# Reading a minibinder interface on a DUF1798 protein

The target is a DUF1798 family protein from Bacillaceae, possibly a single domain of it. Its site combines helical surface with two loops, and offers aromatic, aliphatic and charged side chains to a 79-residue minibinder.

Target sequence: MYEQLRRLTNELLKYNDEILQIAEKAVNSHEQPDFFQQVKPFADAVSQTVEKWRQEALAWIRTERPQHVHSQQIEATSENIEKIVVEAFYPAVKLRRLKQFHQSIDYTLTLVSERLEMRSNQ

Starting binder: MFLIFLAKRLTKYEELHDPNKENKKVNDLATQQIEEYDEIVDREGELTPEEYEEELRKLKKRQKKERKEMVDEMFKEAQ

Computed backbone of the complex, before any changes:
């Protein structure tokens, strides 16, 4: 039960780490990306996963009311991923600020994953 | 943040045109908007909360208009 939400949460954890790796590479190389061949395909894939995840996570919260996970965290995480996914490709990005987004996103995704695991084992 | 607008709105453009000519244009706007945003964020300690939010609001409104205008112009030139 909630297998799709688990898969989507794990996908976003991986994308969040990829976004950080992309930003580190962009800042170190000082090279502009190829928007249409690199930025757009990645951003489109991430955005599609985020939207599906948001819908499934909100439905999960409404039905199961997991402890200490709230819809505001889901909405904020969804928004934050979409805020950083494109800018991560650009050398102008402030890496410290992007790492703060990465930490916030990772926290909520991990929390969702942990709550799904606790329910499954009980 | 708002830069994902460019990815979402240029899908059809890719199908109709050679997008490589426009990479520089898109990248220049993206870089400019990132730097403009960070300039305000870096000044947060110099502003009251009300001043900070107002500067961000004005910037976000202008940047949204700029992105829309660039996308519209790219499609118009491709005709």
């Amino acid at each position: 039960m909630y297998e799709q939400l688990r898969r989507l949460t794990n996908e976003l954890l991986k994308y969040n780490d990829e976004i950080l790796q992309i930003a580190e590479k962009a800042v170190n190389s000082h090279e502009q990306p190829d928007f249409f061949q690199q930025v757009k395909p990645f951003a489109d894939a991430v955005s599609q996963t985020v939207e599906k995840w948001r819908q499934e996570a909100l439905a999960w919260i409404r039905t199961e009311r997991p402890q200490h996970v709230h819809s505001q965290q889901i909405e904020a995480t969804s928004e934050n991923i979409e805020k950083i996914v494109v800018e991560a490709f650009y050398p102008a990005v402030k890496l410290r600020r992007l790492k703060q987004f990465h930490q916030s996103i990772d926290y909520t995704l991990t929390l969702v994953s942990e709550r799904l695991e606790m329910r499954s084992n009980q | 943040m708002f830069l994902i607008f460019l990815a979402k709105r240029l899908t059809k453009y890719e199908e109709l045109h050679d997008p490589n000519k426009e990479n520089k244009k898109v990248n220049d706007l993206a870089t400019q908007q990132i730097e403009e945003y960070d300039e305000i964020v870096d000044r947060e300690g110099e502003l009251t909360p009300e001043e900070y939010e107002e500067e961000l609001r004005k910037l976000k409104k202008r940047q949204k208009k700029e992105r829309k205008e660039m996308v519209d112009e790219m499609f118009k030139e491709a005709q």

Every structure and binding verdict here comes from computation rather than experiment. Each variant is compared with the parent, the best design so far. Swaps are always in the binder, mostly on its first helix (around positions 3 to 14) or its second (around 22 to 42).

## 1. E14Q+N27Q

Problem: Binder Glu14 touches target Phe36 and forms a salt bridge with Lys40. Binder Asn27 hydrogen-bonds to the target's Pro33 backbone and Tyr90. What do two glutamines do?

Solution: They are predicted to diminish binding sharply. Gln14 loses the salt bridge, and Gln27 keeps the backbone bond but loses the one to Tyr90. The longer amide may fit poorly between its two partners, though either swap could be responsible.

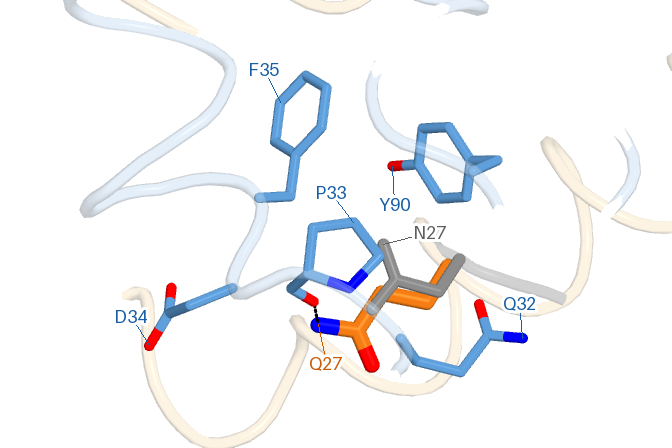
N27Q beside target Pro33 and Tyr90, with the old side chain gray, the new one orange and target residues blue. Dashes in these pictures mark polar contacts in a single prediction; the discussion ignores those that don't recur across predictions.

## 2. Y13W+P19M+D38W

Problem: Binder Tyr13 and loop residue Pro19 rest against target Phe36, while binder Asp38 touches target Lys94 and pairs with Arg97. How do larger side chains fare?

Solution: The variant is expected to hurt. Trp13 and Met19 still meet Phe36, and Trp38 lies against both basic residues without a salt bridge. The extra bulk may shift the binder, whose first helix loses contacts with target Phe35 and Val85.

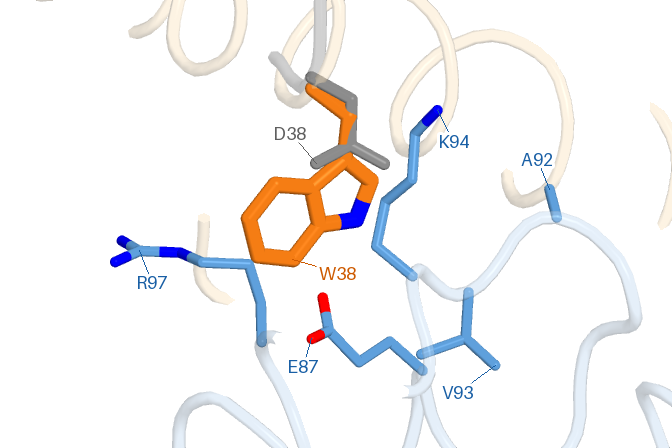
D38W near target Lys94 and Arg97.

## 3. A7Y+E14Y+N23K

Problem: Binder Ala7 and Glu14 both contact target Lys40. Binder Asn23 hydrogen-bonds to target Asp34 and the backbone of Phe35 and Phe36. What follows from two tyrosines and a lysine?

Solution: Predicted binding diminishes. Tyr7 reaches target Phe35, Ala43 and Val86 and bonds to Asp44, while Tyr14 moves onto Phe35. Lys23 pairs with Asp34 but gives up the backbone bonds, a loss that may outweigh the gains.

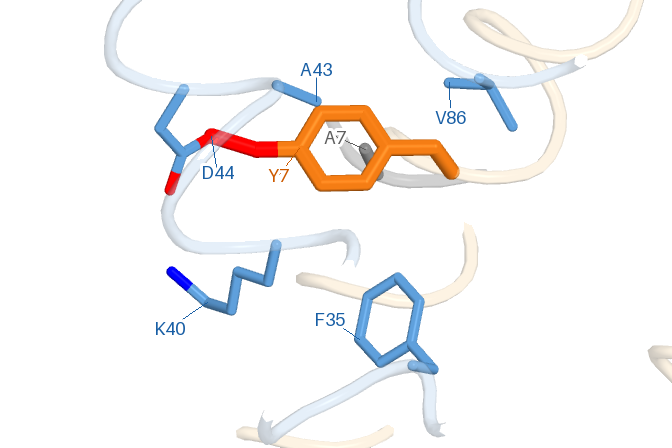
A7Y among target Phe35, Lys40, Ala43, Asp44 and Val86.

## 4. M1E+A7W+I34N

Problem: Binder Met1 grazes target Lys83 and Glu87, Ala7 meets target Lys40, and Ile34 lies against target Glu87, Tyr90 and Ala92. How does this trio of swaps behave?

Solution: It is expected to hurt badly, and no reliable bound arrangement emerges. Tryptophan may crowd position 7, or asparagine may be too polar to replace isoleucine, but there are no contacts to check.

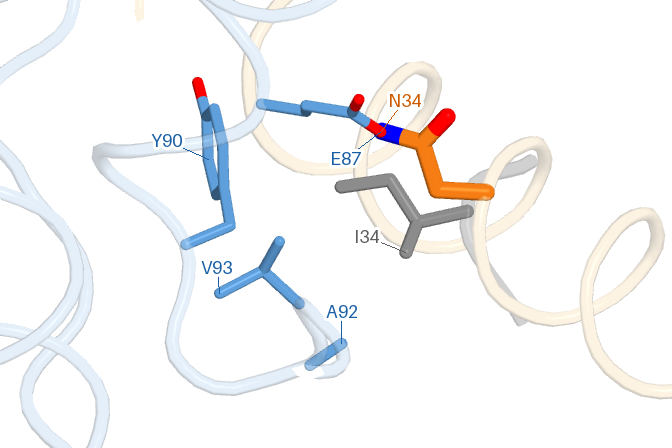
I34N overlaid on the parent's pose, near target Glu87, Tyr90 and Ala92.

## 5. N27M+V41D

Problem: Binder Asn27 bonds to target Pro33 and Tyr90, whereas binder Val41 has no consistent partner. What happens with methionine and aspartate?

Solution: A steep fall in binding is predicted, with the binder's placement uncertain. Methionine cannot reproduce the amide's hydrogen bonds, and aspartate, a poor helix former, may add to the cost.

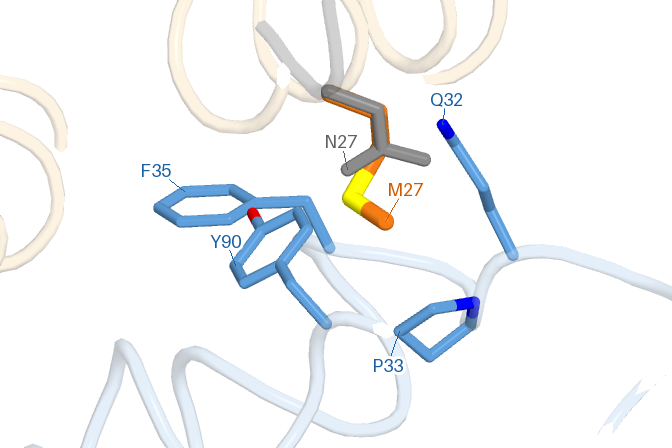
N27M with target Gln32, Pro33, Phe35 and Tyr90.

## 6. T11E+N23F+D38W

Problem: Binder Thr11 bonds to target Lys40, Asn23 to the target's Asp34 and neighboring backbone, and Asp38 to target Arg97. What comes of exchanging all three?

Solution: This is expected to hurt greatly. Glu11 only brushes Lys40, Phe23 leans on target Phe36, and Trp38 lies against target Lys94 and Arg97. Packing apparently fails to repay the polar bonds lost at all three positions.

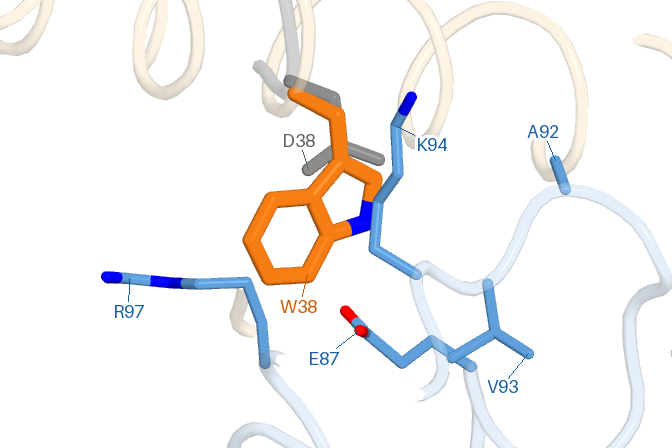
D38W with target Glu87, Ala92, Lys94 and Arg97.

## 7. E22Y+T31V+D38L

Problem: Binder Glu22 skims target Phe36, Thr31 bonds to target Gln32, and Asp38 pairs with target Arg97. What does a more hydrophobic second helix do?

Solution: Predicted binding stays about level. Tyr22 settles against Phe36, while Val31 and Leu38 make only light contact. Either the lost polar bonds matter little or new packing offsets them.

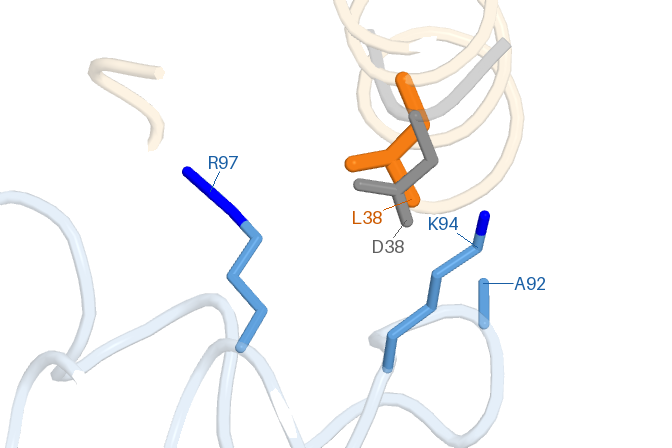
D38L near target Ala92, Lys94 and Arg97.

## 8. E22R+E35S

Problem: Binder Glu22 and Glu35 lie just within reach of target Phe36 and Ala92, respectively. Does replacing these acids matter?

Solution: Little change is expected. Arg22 lies against Phe36 and Ser35 remains marginal, while binder Glu14 loses its bridge to target Lys40. Both swapped positions seem peripheral.

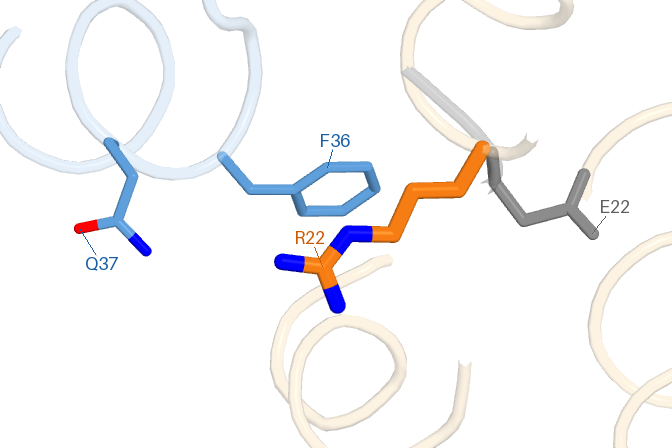
E22R beside target Phe36 and Gln37.

## 9. A7V+E14A

Problem: Binder Ala7 touches target Lys40, and binder Glu14 contacts both Lys40 and Phe36. What if the first grows and the second shrinks?

Solution: The pair is predicted to boost binding and becomes the parent. Val7 nestles against target Phe35, Lys40 and Ala43, with a backbone hydrogen bond to Lys40. Ala14 keeps Phe36 but has no salt bridge, so that bridge appears dispensable here. Valine plausibly fills a space that tyrosine and tryptophan fit less well, although neither swap is tested alone.

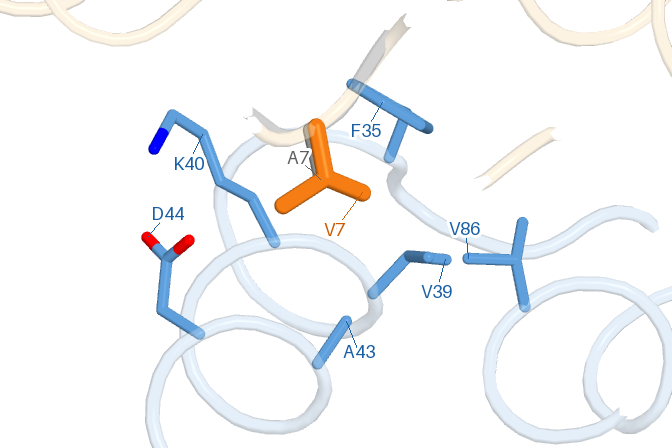
A7V among target Phe35, Lys40, Ala43 and Val86.

## 10. L3V+V26H

Problem: Binder Leu3 covers target Val86, and binder Val26 meets target Phe35 and Phe36. How do valine and histidine compare?

Solution: The variant is expected to bind much like its parent. Val3 loses steady contact, while His26 keeps both phenylalanines. Extra contacts along the second helix may balance those lost near the binder's N-terminus.

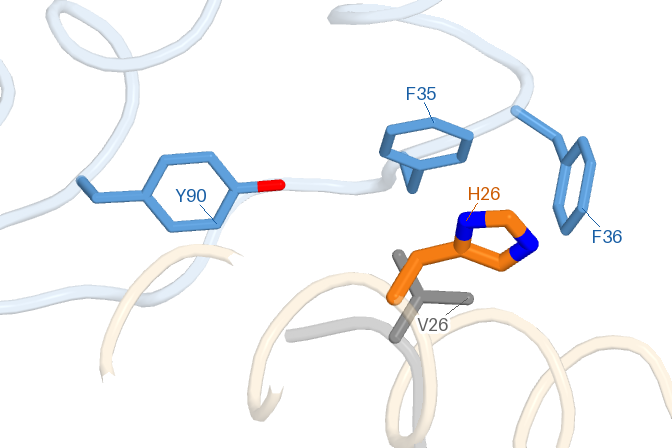
V26H beside target Phe35, Phe36 and Tyr90.

## 11. F2W+P19G

Problem: Binder Phe2 lies against target Glu79 and Lys83, and binder Pro19 against target Phe36. What do tryptophan and glycine bring to these loop positions?

Solution: They are expected to help, and both carry forward. Trp2 keeps the packing and adds a hydrogen bond to Glu79, something phenylalanine's ring cannot supply. Gly19 lets go of Phe36, but its flexibility may let the helices settle more comfortably.

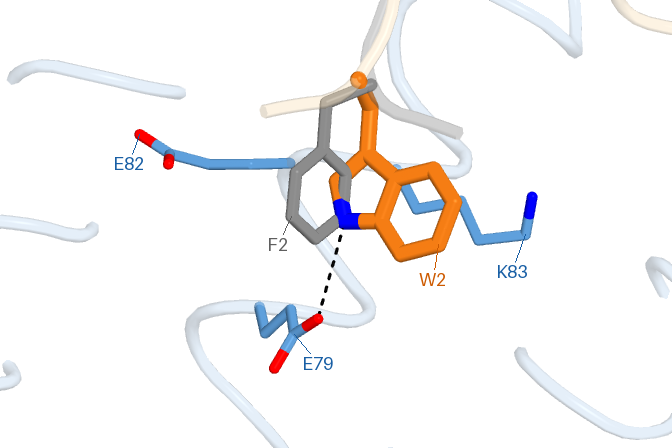
F2W near target Glu79, Glu82 and Lys83.

## 12. N27L+I34V

Problem: Binder Asn27 bonds to target Pro33 and Tyr90, and binder Ile34 packs against target Glu87, Tyr90 and Ala92. What is the effect of leucine and valine?

Solution: Binding is predicted to diminish severely, leaving no trustworthy pose. Leucine resembles asparagine in shape but lacks its hydrogen-bonding groups, and valine is a carbon short of isoleucine. Together they may loosen the hold on Tyr90.

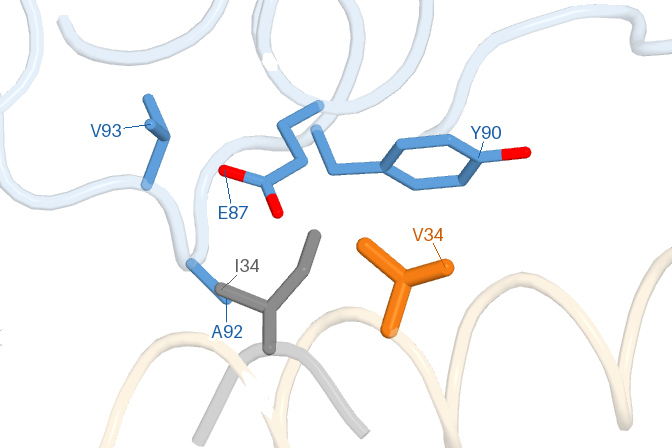
I34V overlaid on the parent's pose, near target Glu87, Tyr90 and Ala92.

## 13. L3Y+E22M+N27T

Problem: Binder Leu3 touches target Val86, Glu22 grazes target Phe36, and Asn27 links target Pro33 and Tyr90. Where do these three swaps lead?

Solution: They are expected to hurt. Tyr3 finds no stable partner, and binder Trp2 loses its contacts. Met22 gains Phe36, while Thr27 touches target Gln32 and Tyr90 without either hydrogen bond, perhaps because its polar group has too little reach.

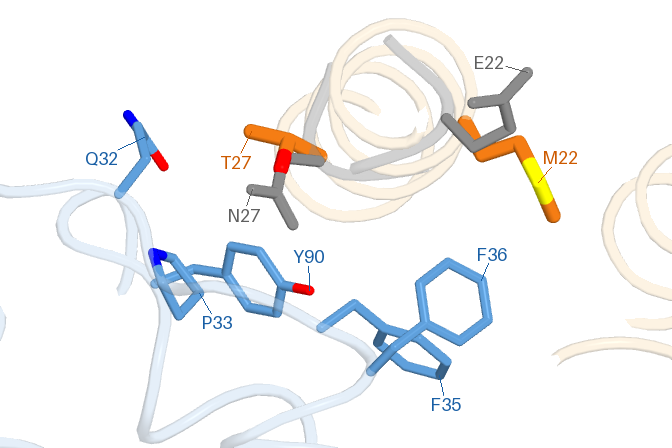
N27T and E22M with target Gln32, Pro33, Phe36 and Tyr90.

## 14. V26R+D42L

Problem: In this parent, binder Val26 rests on target Phe35, and binder Asp42 forms salt bridges with target Lys94 and Arg97. What if one gains a charge and the other loses it?

Solution: A large loss of binding is predicted, and the complex cannot be modelled with confidence. Arginine may suit the aromatic patch poorly, and leucine cannot form the salt bridges. Their shares of the loss are unknown.

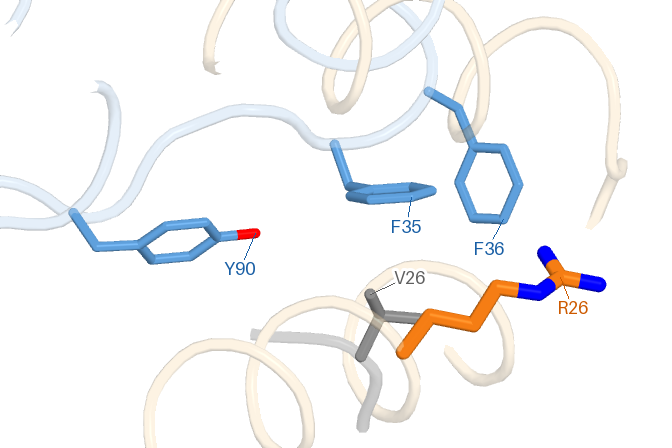
V26R overlaid on the parent's pose, near target Phe35, Phe36 and Tyr90.

## 15. F5E+E35K+D38E

Problem: Binder Phe5 has no regular partner, Glu35 touches target Ala92, and Asp38 contacts target Lys94 and pairs with Arg97. How does rearranging the charges play out?

Solution: It is predicted to boost binding, giving a new parent. Glu5 stays off the interface and Lys35 keeps Ala92. Glu38 retains the Arg97 bridge, though it approaches the like-charged target Glu87. Binder Val7 gains target Val86 and Val26 regains Phe36, while Trp2 loses its contacts. The binder may seat better overall, but the contacts offer no clear explanation.

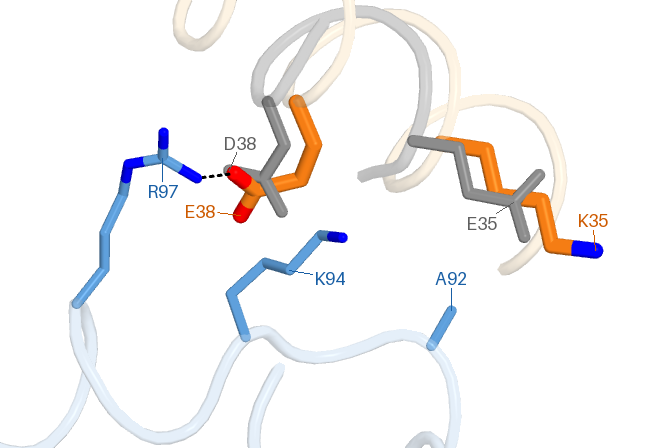
D38E and E35K near target Ala92, Lys94 and Arg97.

## 16. K8E+N27T+E38M

Problem: Binder Lys8 pairs with target Glu82, Asn27 bonds to target Pro33 and Tyr90, and Glu38 pairs with target Arg97. What results when all three change?

Solution: The combination is expected to hurt severely, and no dependable pose is found. Glu8 would face another acid, Thr27 lacks the amide, and Met38 has no charge, so several anchors may go at once.

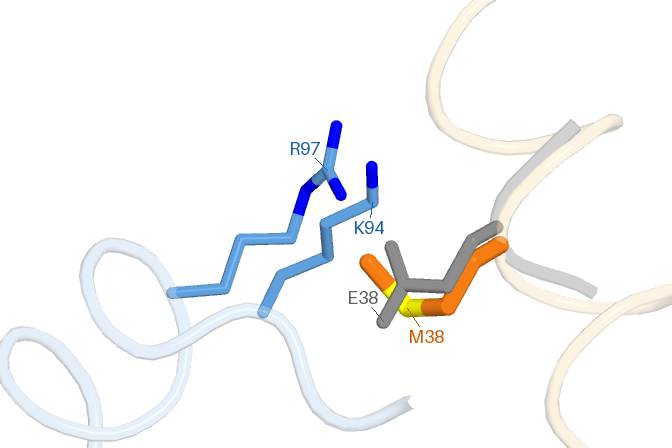
E38M overlaid on the parent's pose, near target Lys94 and Arg97.

## 17. K8L+G19P

Problem: Binder Lys8 forms a salt bridge with target Glu82, and binder Gly19 scarcely reaches target Phe36. How do leucine and a restored proline perform?

Solution: They are predicted to diminish binding. Leu8 merely brushes target Asp44. Pro19 recovers Phe36, but binder Tyr13 loses it. The missing salt bridge is a likely cost, and a stiffer loop may be another.

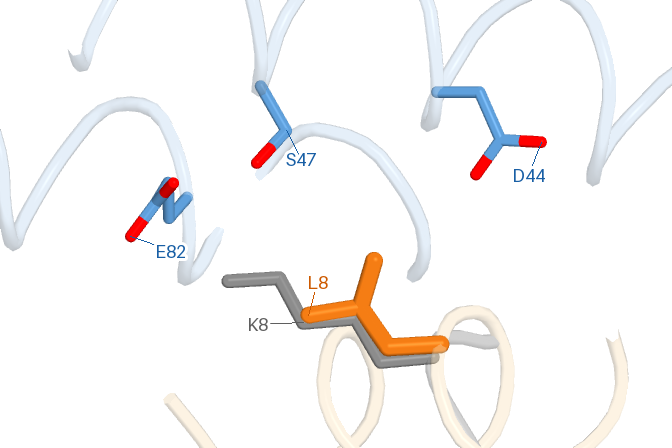
K8L near target Asp44, Ser47 and Glu82.

## 18. L10E+N27D+A30L

Problem: Binder Leu10 lies on target Phe35 and Phe36, Asn27 bonds to target Pro33 and Tyr90, and Ala30 touches Tyr90. What do two acids and a leucine do?

Solution: They are expected to hurt a great deal. Glu10 trades Phe35 for target Lys40, placing charge beside an aromatic patch, and Leu30 reaches Phe35 as well as Tyr90. Asp27 keeps the Tyr90 bond but loses the one to Pro33, presumably because a carboxylate cannot donate to a backbone carbonyl.

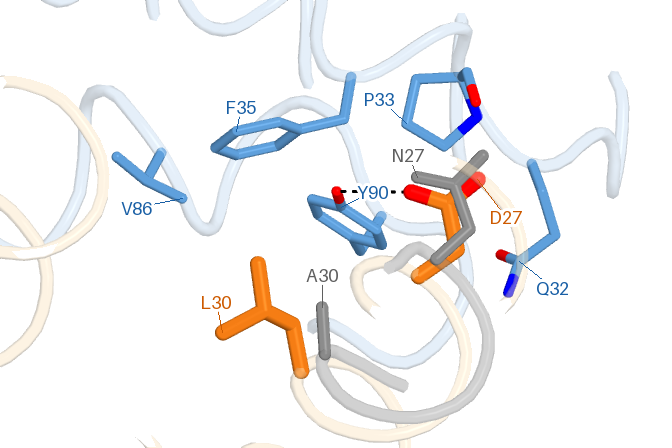
N27D and A30L among target Gln32, Pro33, Phe35, Val86 and Tyr90.

## The resulting design

The best design is variant 15, which carries F2W+F5E+A7V+E14A+P19G+E35K+D38E. It has a confidently modelled interface and is predicted to bind far better than the starting binder.

Final binder: MWLIELVKRLTKYAELHDGNKENKKVNDLATQQIKEYEEIVDREGELTPEEYEEELRKLKKRQKKERKEMVDEMFKEAQ

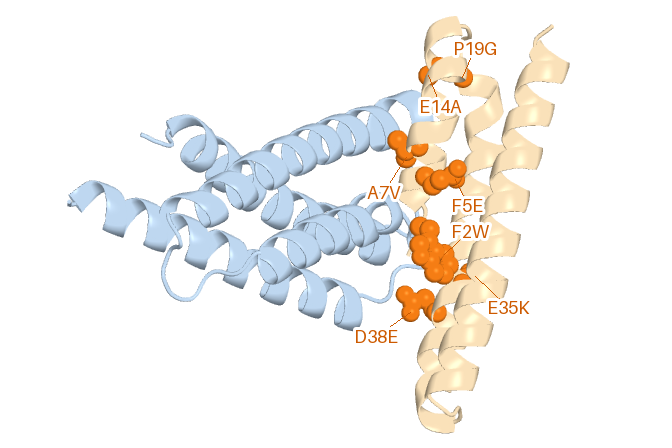
The whole final complex, with the target pale blue, the binder pale orange and side chains that differ from the start as orange spheres.

## What this target wants

The predictions favor compact hydrophobic side chains around the target's Phe35, Phe36 and Tyr90. In the binder, that means valine at 7, leucine at 10, alanine at 14 and 30, and isoleucine at 34. Position 26 takes valine and appears to tolerate histidine.

They also favor asparagine at binder positions 23 and 27, where short amides bond to the target's backbone and to Asp34 and Tyr90. Every variant replacing either is predicted to bind less well, though always alongside other swaps.

At the edges, the predictions favor complementary charges: binder Lys8 opposite target Glu82, and acids at 38 and 42 near target Lys94 and Arg97. Binder positions 22 and 35 look permissive, and glycine appears to suit the loop at 19.

The swaps to avoid, on these predictions, are large aromatics at 7, tryptophan at 38, charges at 10 or 26, smaller residues at 34, and anything that trades the asparagines' hydrogen bonds for extra packing.